# Side-chain changes in a minibinder against a DUF296 protein

The target was a DUF296 domain-containing protein from Oscillospiraceae.

Target sequence: MEYRRFDDKIYVRLDKDDEVIGALTEVCAKENLTIAQIQGIGGCESVTVGVFDGEKKVYNEKTVEGLLEMTSLDGNLTYYEGKPYLHLHAAFAYREDGEIKLLSGHLLKAVIGLTGEIVITPANGKIGRKFIEELGIRVWDFS

Starting binder: QRLSPAERRAFRRRVRERAEGASIYELQEIMYDATPDEYQDALEVIEEVQSGDSPEARQTRLVARNLARAFEIAAEANQ

Folding the sequences together gives this model.
């Protein structure tokens, strides 16, 4: 992985075998970021997304191995109990049985198979996270 | 604050019970629920549960390791 700041943005190149969530969380920690927008694209070799089950309050997870186009990566950095907290959603396209298939959801894991091209746009300030028991998720906390 | 040996054993037992059969989301939640004194113990237990040479196990351990490192960096910046 390599990254560089240009103006108010950080441009990150992820390389083969880099894992998206871990790598970007480390960049955010090293750059001492507390709030940012995150966007990107890339080519992955292994991905896991989840779709939340509001009744069971768990994610239904799906993993796909093989070459995938990460057609979108979108989300934010916030701050939770002194920790950088990434909340990312992503969409992928891949080939299966000669057809183009789609996979999308809450990003849990993505391993780069070709390259990742990510932009982190920091802002000044701090947004926390708080757990909402009735929902079973963490939401933004402006307190 | 450093945990006593008894507190560390109790914490590691709780993480192991939570991590066995857990989804990837829940394993990451274990890291988010940890305090600075607990990051290393939580990481070690996750690595034990996600042992072996499968790509999935290696990648899960890598994510947990990178989160622990990032959280340690953030904790030091707040000193």
């Amino acid at each position: 992985m390599e990254y560089r700041r240009f103006d108010d943005k950080i441009y990150v190149r992820l390389d083969k075998d880099d894992e998206v969530i871990g790598a970007l969380t480390e960049v955010c920690a090293k750059e001492n970021l507390t709030i940012a927008q995150i966007q990107g694209i890339g080519g992955c070799e292994s991905v896991t997304v989840g779709v939340f089950d509001g009744e069971k309050k768990v994610y239904n997870e799906k993993t796909v191995e093989g070459l995938l186009e990460m057609t979108s990566l979108d989300g934010n950095l916030t701050y939770y109990e002194g920790k950088p907290y990434l909340h990312l959603h992503a969409a992928f396209a891949y080939r299966e049985d000669g057809e183009i298939k789609l996979l999308s959801g809450h990003l849990l894991k993505a391993v780069i198979g070709l390259t990742g091209e990510i932009v982190i746009t920091p802002a000044n300030g701090k947004i926390g996270r708080k757990f909402i028991e009735e929902l079973g998720i963490r939401v933004w906390d402006f307190s | 604050q450093r945990l006593s040996p008894a507190e560390r054993r109790a914490f590691r037992r709780r993480v192991r019970e939570r991590a066995e059969g857990a989804s990837i989301y829940e394993l990451q939640e274990i890291m988010y629920d940890a305090t600075p004194d607990e990051y290393q113990d939580a990481l070690e237990v996750i690595e034990e549960v996600q042992s072996g040479d499968s790509p999935e196990a290696r990648q899960t351990r890598l994510v947990a390791r990178n989160l622990a490192r990032a959280f340690e960096i953030a904790a030091e910046a707040n000193q």

All structures, and every gain or loss in binding, were computed rather than measured.

Trial 1. The binder containing histidine in place of Val63 and tyrosine in place of Ala74 was predicted to bind far more loosely than the start. His63 hydrogen-bonded to target Glu19 and touched Ile21, while Tyr74 reached beyond target Pro84 to Ala29 and Tyr79. These added contacts did not explain the loss.

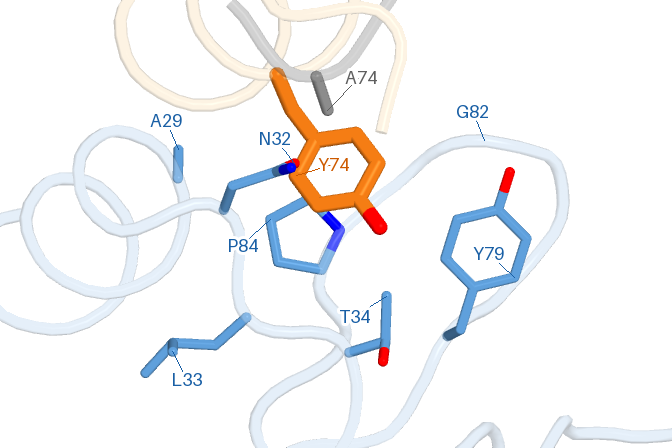
Tyrosine (orange) in place of binder Ala74 (gray), with target residues including Ala29, Tyr79 and Pro84 (blue). The close-ups each come from a single predicted structure, whose polar contacts are dashed; the text follows the consensus of the predictions, so the two can differ.

Trial 2. When the binder took on proline in place of Ile24 and aspartate in place of Val63, its modelled engagement was severely impaired. Proline, which has no amide hydrogen, lost the backbone hydrogen bond to target Glu61, along with packing against Thr48 and Leu108. Asp63 put a negative charge beside target Glu19. Either defect could have been costly.

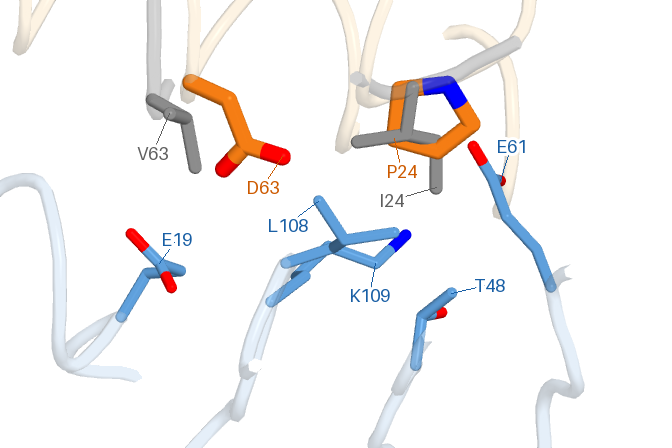
Proline and aspartate in place of binder Ile24 and Val63, with target Glu19, Thr48, Glu61 and Leu108.

Trial 3. With asparagine in place of Asp33 and arginine in place of Phe71, the binder came out far behind the start in the predictions. It could not be placed reliably on the target. Asp33 had paired with target Arg138, and Phe71 had rested against target Lys83 and Pro84, so losing the charge, the ring or both may have been responsible.

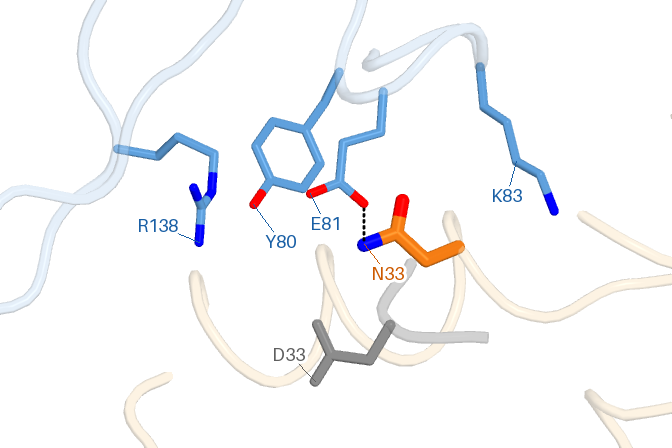
Asparagine in place of binder Asp33, with target Lys83 and Arg138.

Trial 4. For the variant with leucine in place of both Asn66 and Ala74, expected binding was much weaker than the starting design's. The original side chains had lain against target Gly22 and Pro84, respectively. Leucine may have crowded position 74, but no dependable complex emerged to show this.

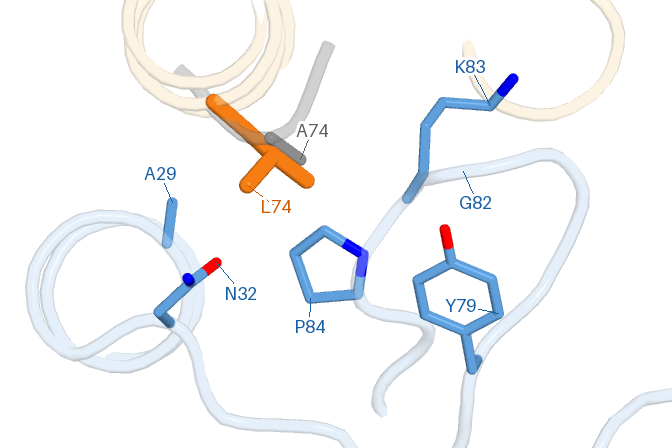
Leucine in place of binder Ala74, with target Ala29, Tyr79 and Pro84.

Trial 5. As far as predicted binding went, glutamine in place of binder Glu29 with tryptophan in place of Phe71 was detrimental. A salt bridge to target Arg138 became a hydrogen bond, probably a weaker attraction. The larger ring found no new partners, and binder Tyr39 and Asn78 lost their contacts with target Lys83 and Tyr79.

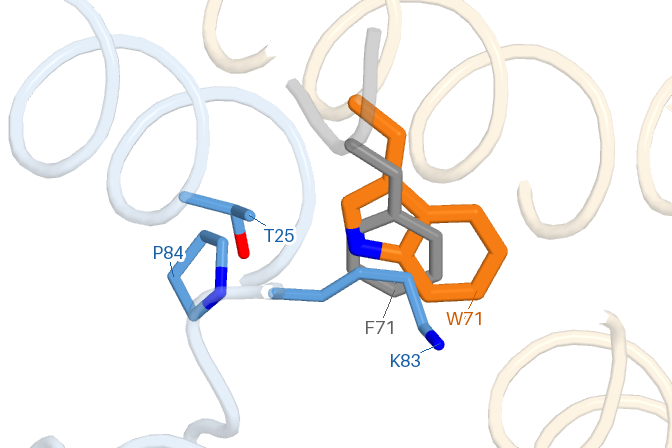
Tryptophan in place of binder Phe71, with target Thr25, Lys83 and Pro84.

Trial 6. In the variant with valine in place of Ile24 and leucine in place of Val63, computed recognition of the target was better. Val24 gave up target Thr48 but kept Leu108 and the backbone bond to Glu61. The longer Leu63 reached target Ile21 as well as Glu19, plausibly improving the hydrophobic fit, and binder Tyr32 gained a hydrogen bond to the backbone of target Pro84. This design became the current lead.

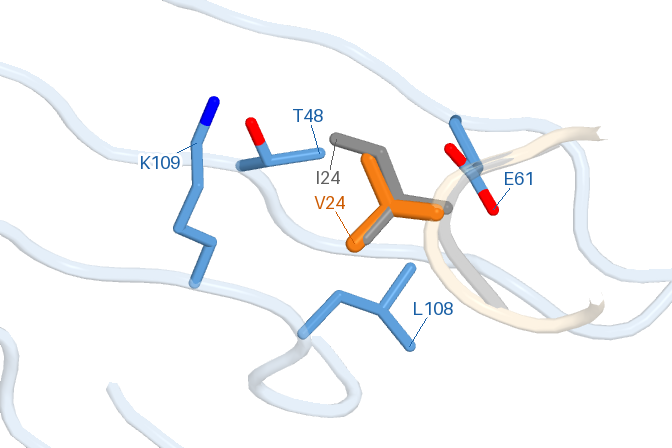
Valine in place of binder Ile24, with target Thr48, Glu61 and Leu108.

Trial 7. The sequence containing histidine in place of binder Gln28 and tyrosine in place of Phe71 was predicted to bind far more loosely than the current lead. His28 kept the bond to the backbone of target Leu108 and touched Ile21, while Tyr71 added target Thr25. However, both contacts gained in trial 6 disappeared, suggesting that the new rings disturbed their neighbours.

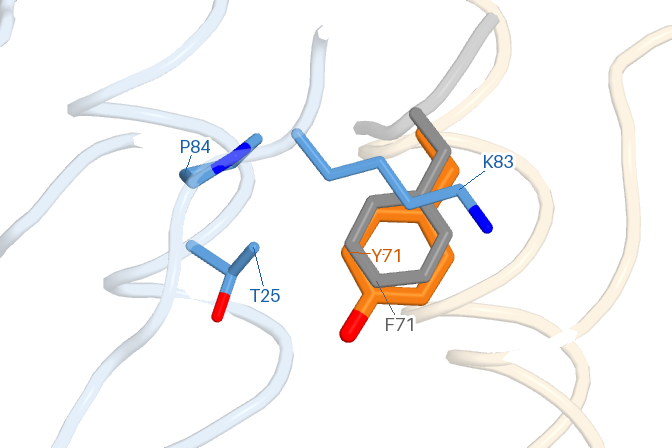
Tyrosine in place of binder Phe71, with target Thr25, Lys83 and Pro84.

Trial 8. When the binder took on glutamine in place of Glu29 and alanine in place of Ile73, its modelled engagement was impaired. The salt bridge to target Arg138 again became a hydrogen bond. Alanine only grazed target Ala29, where isoleucine had covered both Ala29 and Lys30, and binder Arg69 lost its packing against target Glu26.

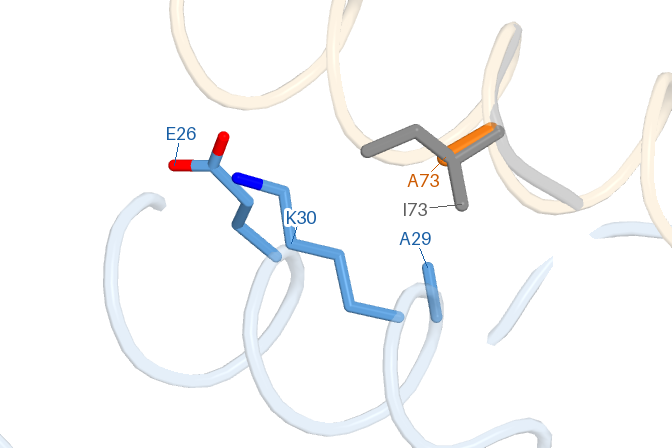
Alanine in place of binder Ile73, with target Glu26, Ala29 and Lys30.

Trial 9. With asparagine in place of Tyr39 and glutamate in place of Gln59, the binder came out ahead of the current lead in the predictions. Glu59 retained the contacts with target Ser46, Lys109 and Val111 and added a salt bridge to Lys109, which may have outweighed repulsion from target Glu45 and Glu65. Asn39 let go of target Lys83, but the backbone of binder Met31 gained a hydrogen bond to that lysine. Both changes were carried forward.

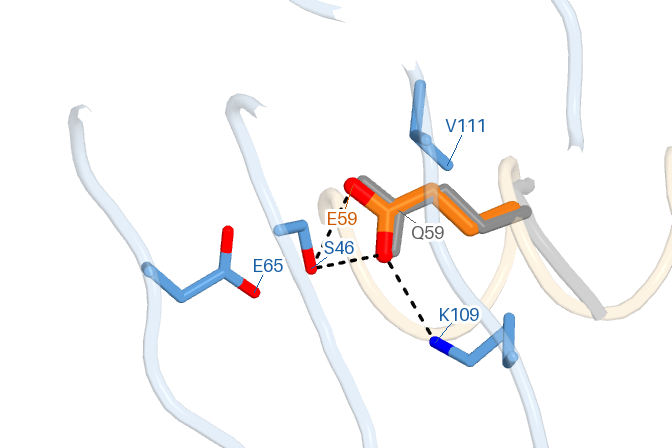
Glutamate in place of binder Gln59, with target Ser46, Glu65, Lys109 and Val111.

Trial 10. For the variant with tryptophan in place of Asn66 and methionine in place of Asn78, expected binding was about on par with the current lead's. Trp66 spread over target Asp18, Glu19, Gly22 and Ala23 and hydrogen-bonded to Glu26. Met78 traded a hydrogen bond to target Tyr79 for contact with Gly82. The broader footprint brought no clear advantage, and neither change was kept.

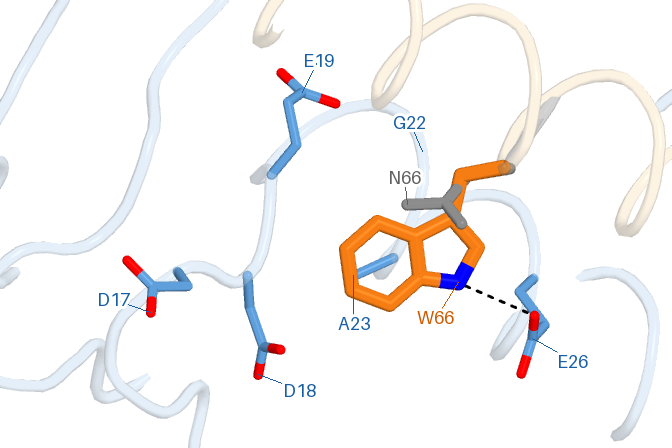
Tryptophan in place of binder Asn66, with target Asp18, Glu19, Gly22, Ala23 and Glu26.

Trial 11. For predicted binding, arginine in place of both Ala70 and Asn78 of the binder was highly detrimental. No trustworthy bound arrangement was found. Ala70 had sat against Thr25 and Glu26 of the target helix, where there was probably little room for a long, charged side chain.

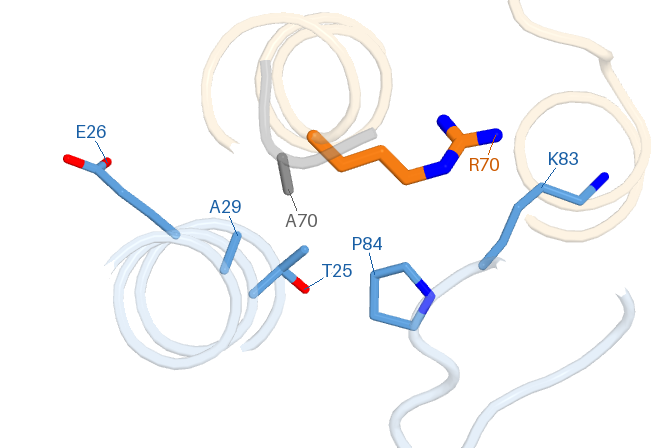
Arginine in place of binder Ala70, with target Thr25, Glu26 and Ala29.

Trial 12. In the variant with glycine in place of Glu56 and isoleucine in place of Leu63, computed recognition was far poorer. Ile63, branched nearer the backbone, no longer reached target Ile21, and binder Tyr32 lost its packing against target Lys83 and its bond to Pro84. Glu56 had only brushed the target, but glycine may have destabilized the binder's helix.

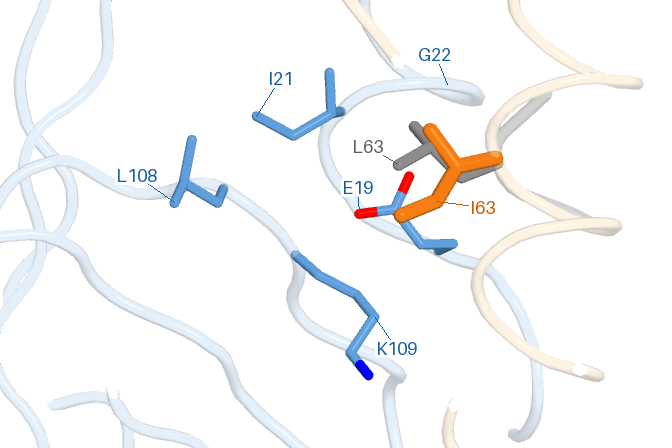
Isoleucine in place of binder Leu63, with target Glu19, Ile21 and Lys109.

Trial 13. The binder containing tyrosine in place of Val24 and aspartate in place of Ala34 was predicted to bind much more loosely. Both positions kept their backbone bonds, to target Glu61 and Lys83. Tyr24 left target Leu108 for Thr48 and Lys109, while binder Leu63 lost contact with that lysine. Competition for it was possible, although the contacts hardly explained so large a decline.

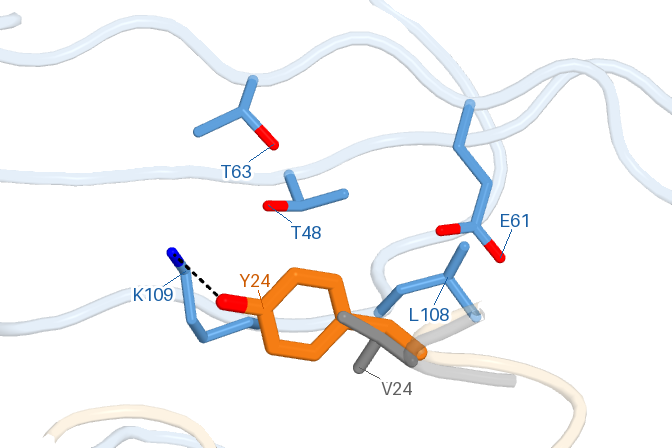
Tyrosine in place of binder Val24, with target Thr48, Glu61, Leu108 and Lys109.

Trial 14. When the binder took on threonine in place of Ser23 and valine in place of Ala74, its modelled engagement was roughly preserved. Threonine, also bearing a hydroxyl, maintained the hydrogen bond to target Glu61. Val74 settled against target Ala29 and Pro84, while binder Asn78 lost its bond to target Tyr79. The current lead stood.

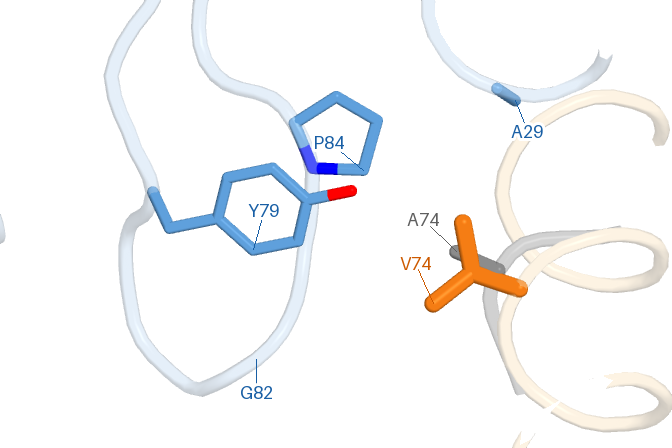
Valine in place of binder Ala74, with target Ala29, Tyr79 and Pro84.

Trial 15. With aspartate in place of Ser23 and lysine in place of Ala70, the binder fell far behind the current lead in the predictions. Its position on the target was uncertain. Judging from the earlier complex, Asp23 would have faced the like charge of target Glu61, and Lys70 would probably have crowded target Thr25 and Glu26.

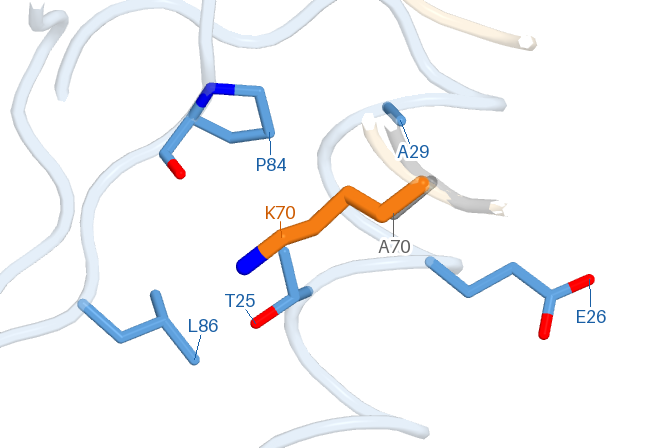
Lysine in place of binder Ala70, laid onto the earlier design's pose, with target Thr25, Glu26 and Ala29.

Trial 16. For the variant with arginine in place of Pro55 and glycine in place of Asn66, expected binding was stronger than the current lead's. Proline had scarcely reached target Glu65, whereas Arg55 formed salt bridges with both Glu45 and Glu65. Gly66 gave up most of the contact with target Gly22, so charge pairing was the likelier source of the gain, though it was not tested alone. Both changes were kept.

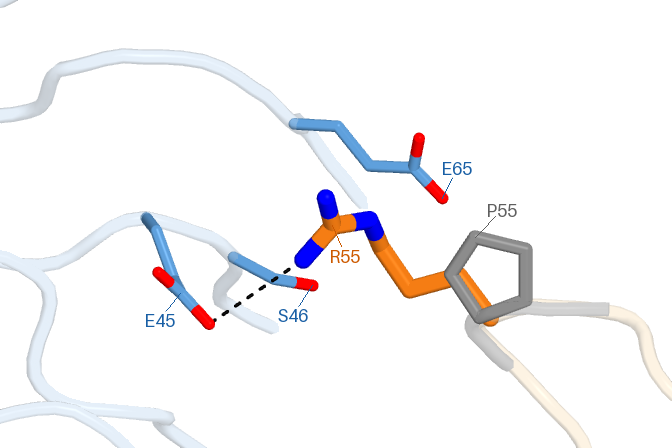
Arginine in place of binder Pro55, with target Glu45, Ser46 and Glu65.

Trial 17. As far as predicted binding went, alanine in place of binder Gly66 with valine in place of Arg69 was detrimental. Ala66 packed against target Gly22 and Glu26. Val69 still touched that glutamate but could not form arginine's salt bridge, a loss that may have outweighed the added packing. Neither change was adopted.

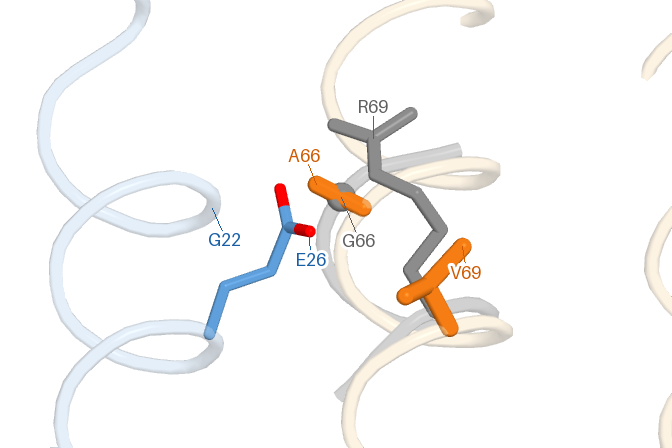
Alanine and valine in place of binder Gly66 and Arg69, with target Gly22 and Glu26.

The best design was that of trial 16, carrying Val24, Asn39, Arg55, Glu59, Leu63 and Gly66. It was predicted to bind far better than the start, with a confidently modelled interface.

Final binder: QRLSPAERRAFRRRVRERAEGASVYELQEIMYDATPDENQDALEVIEEVQSGDSREARETRLLARGLARAFEIAAEANQ

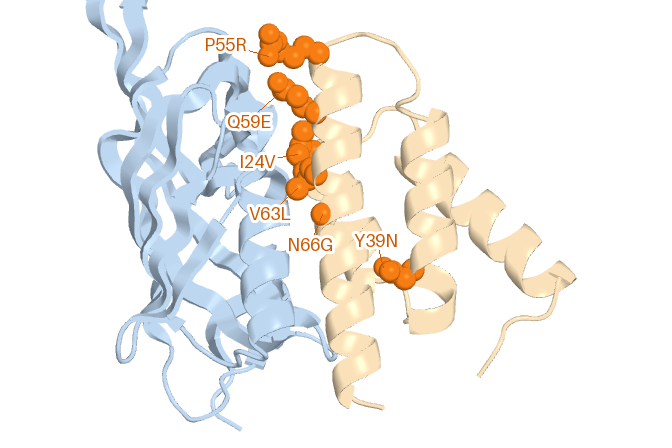
The final complex, with the target pale blue, the binder pale orange and side chains that differ from the start as orange spheres.

The predictions favored charges matched to each patch of the target: binder Arg55 against target Glu45 and Glu65, binder Glu56 and Glu59 against target Lys109, binder Arg69 against target Glu26, and binder Glu29 against target Arg138. For packing, they favored leucine at binder position 63 to reach target Ile21, a compact aliphatic residue at 24 beside target Leu108, alanine at 70, phenylalanine at 71 and isoleucine at 73. Hydrogen bonds completed the interface, with a small hydroxyl residue at binder position 23 and the backbone at 24 and 25 holding target Glu61, and binder Gln28 and Tyr32 holding the target's backbone. Binder position 66 accepted both glycine and tryptophan.

Changes came in pairs, so each preference remained an inference. On the binder, the predictions disfavored long side chains at 70, leucine or tyrosine at 74, proline or tyrosine at 24, acids at 23 or 63, and the removal of existing salt bridges.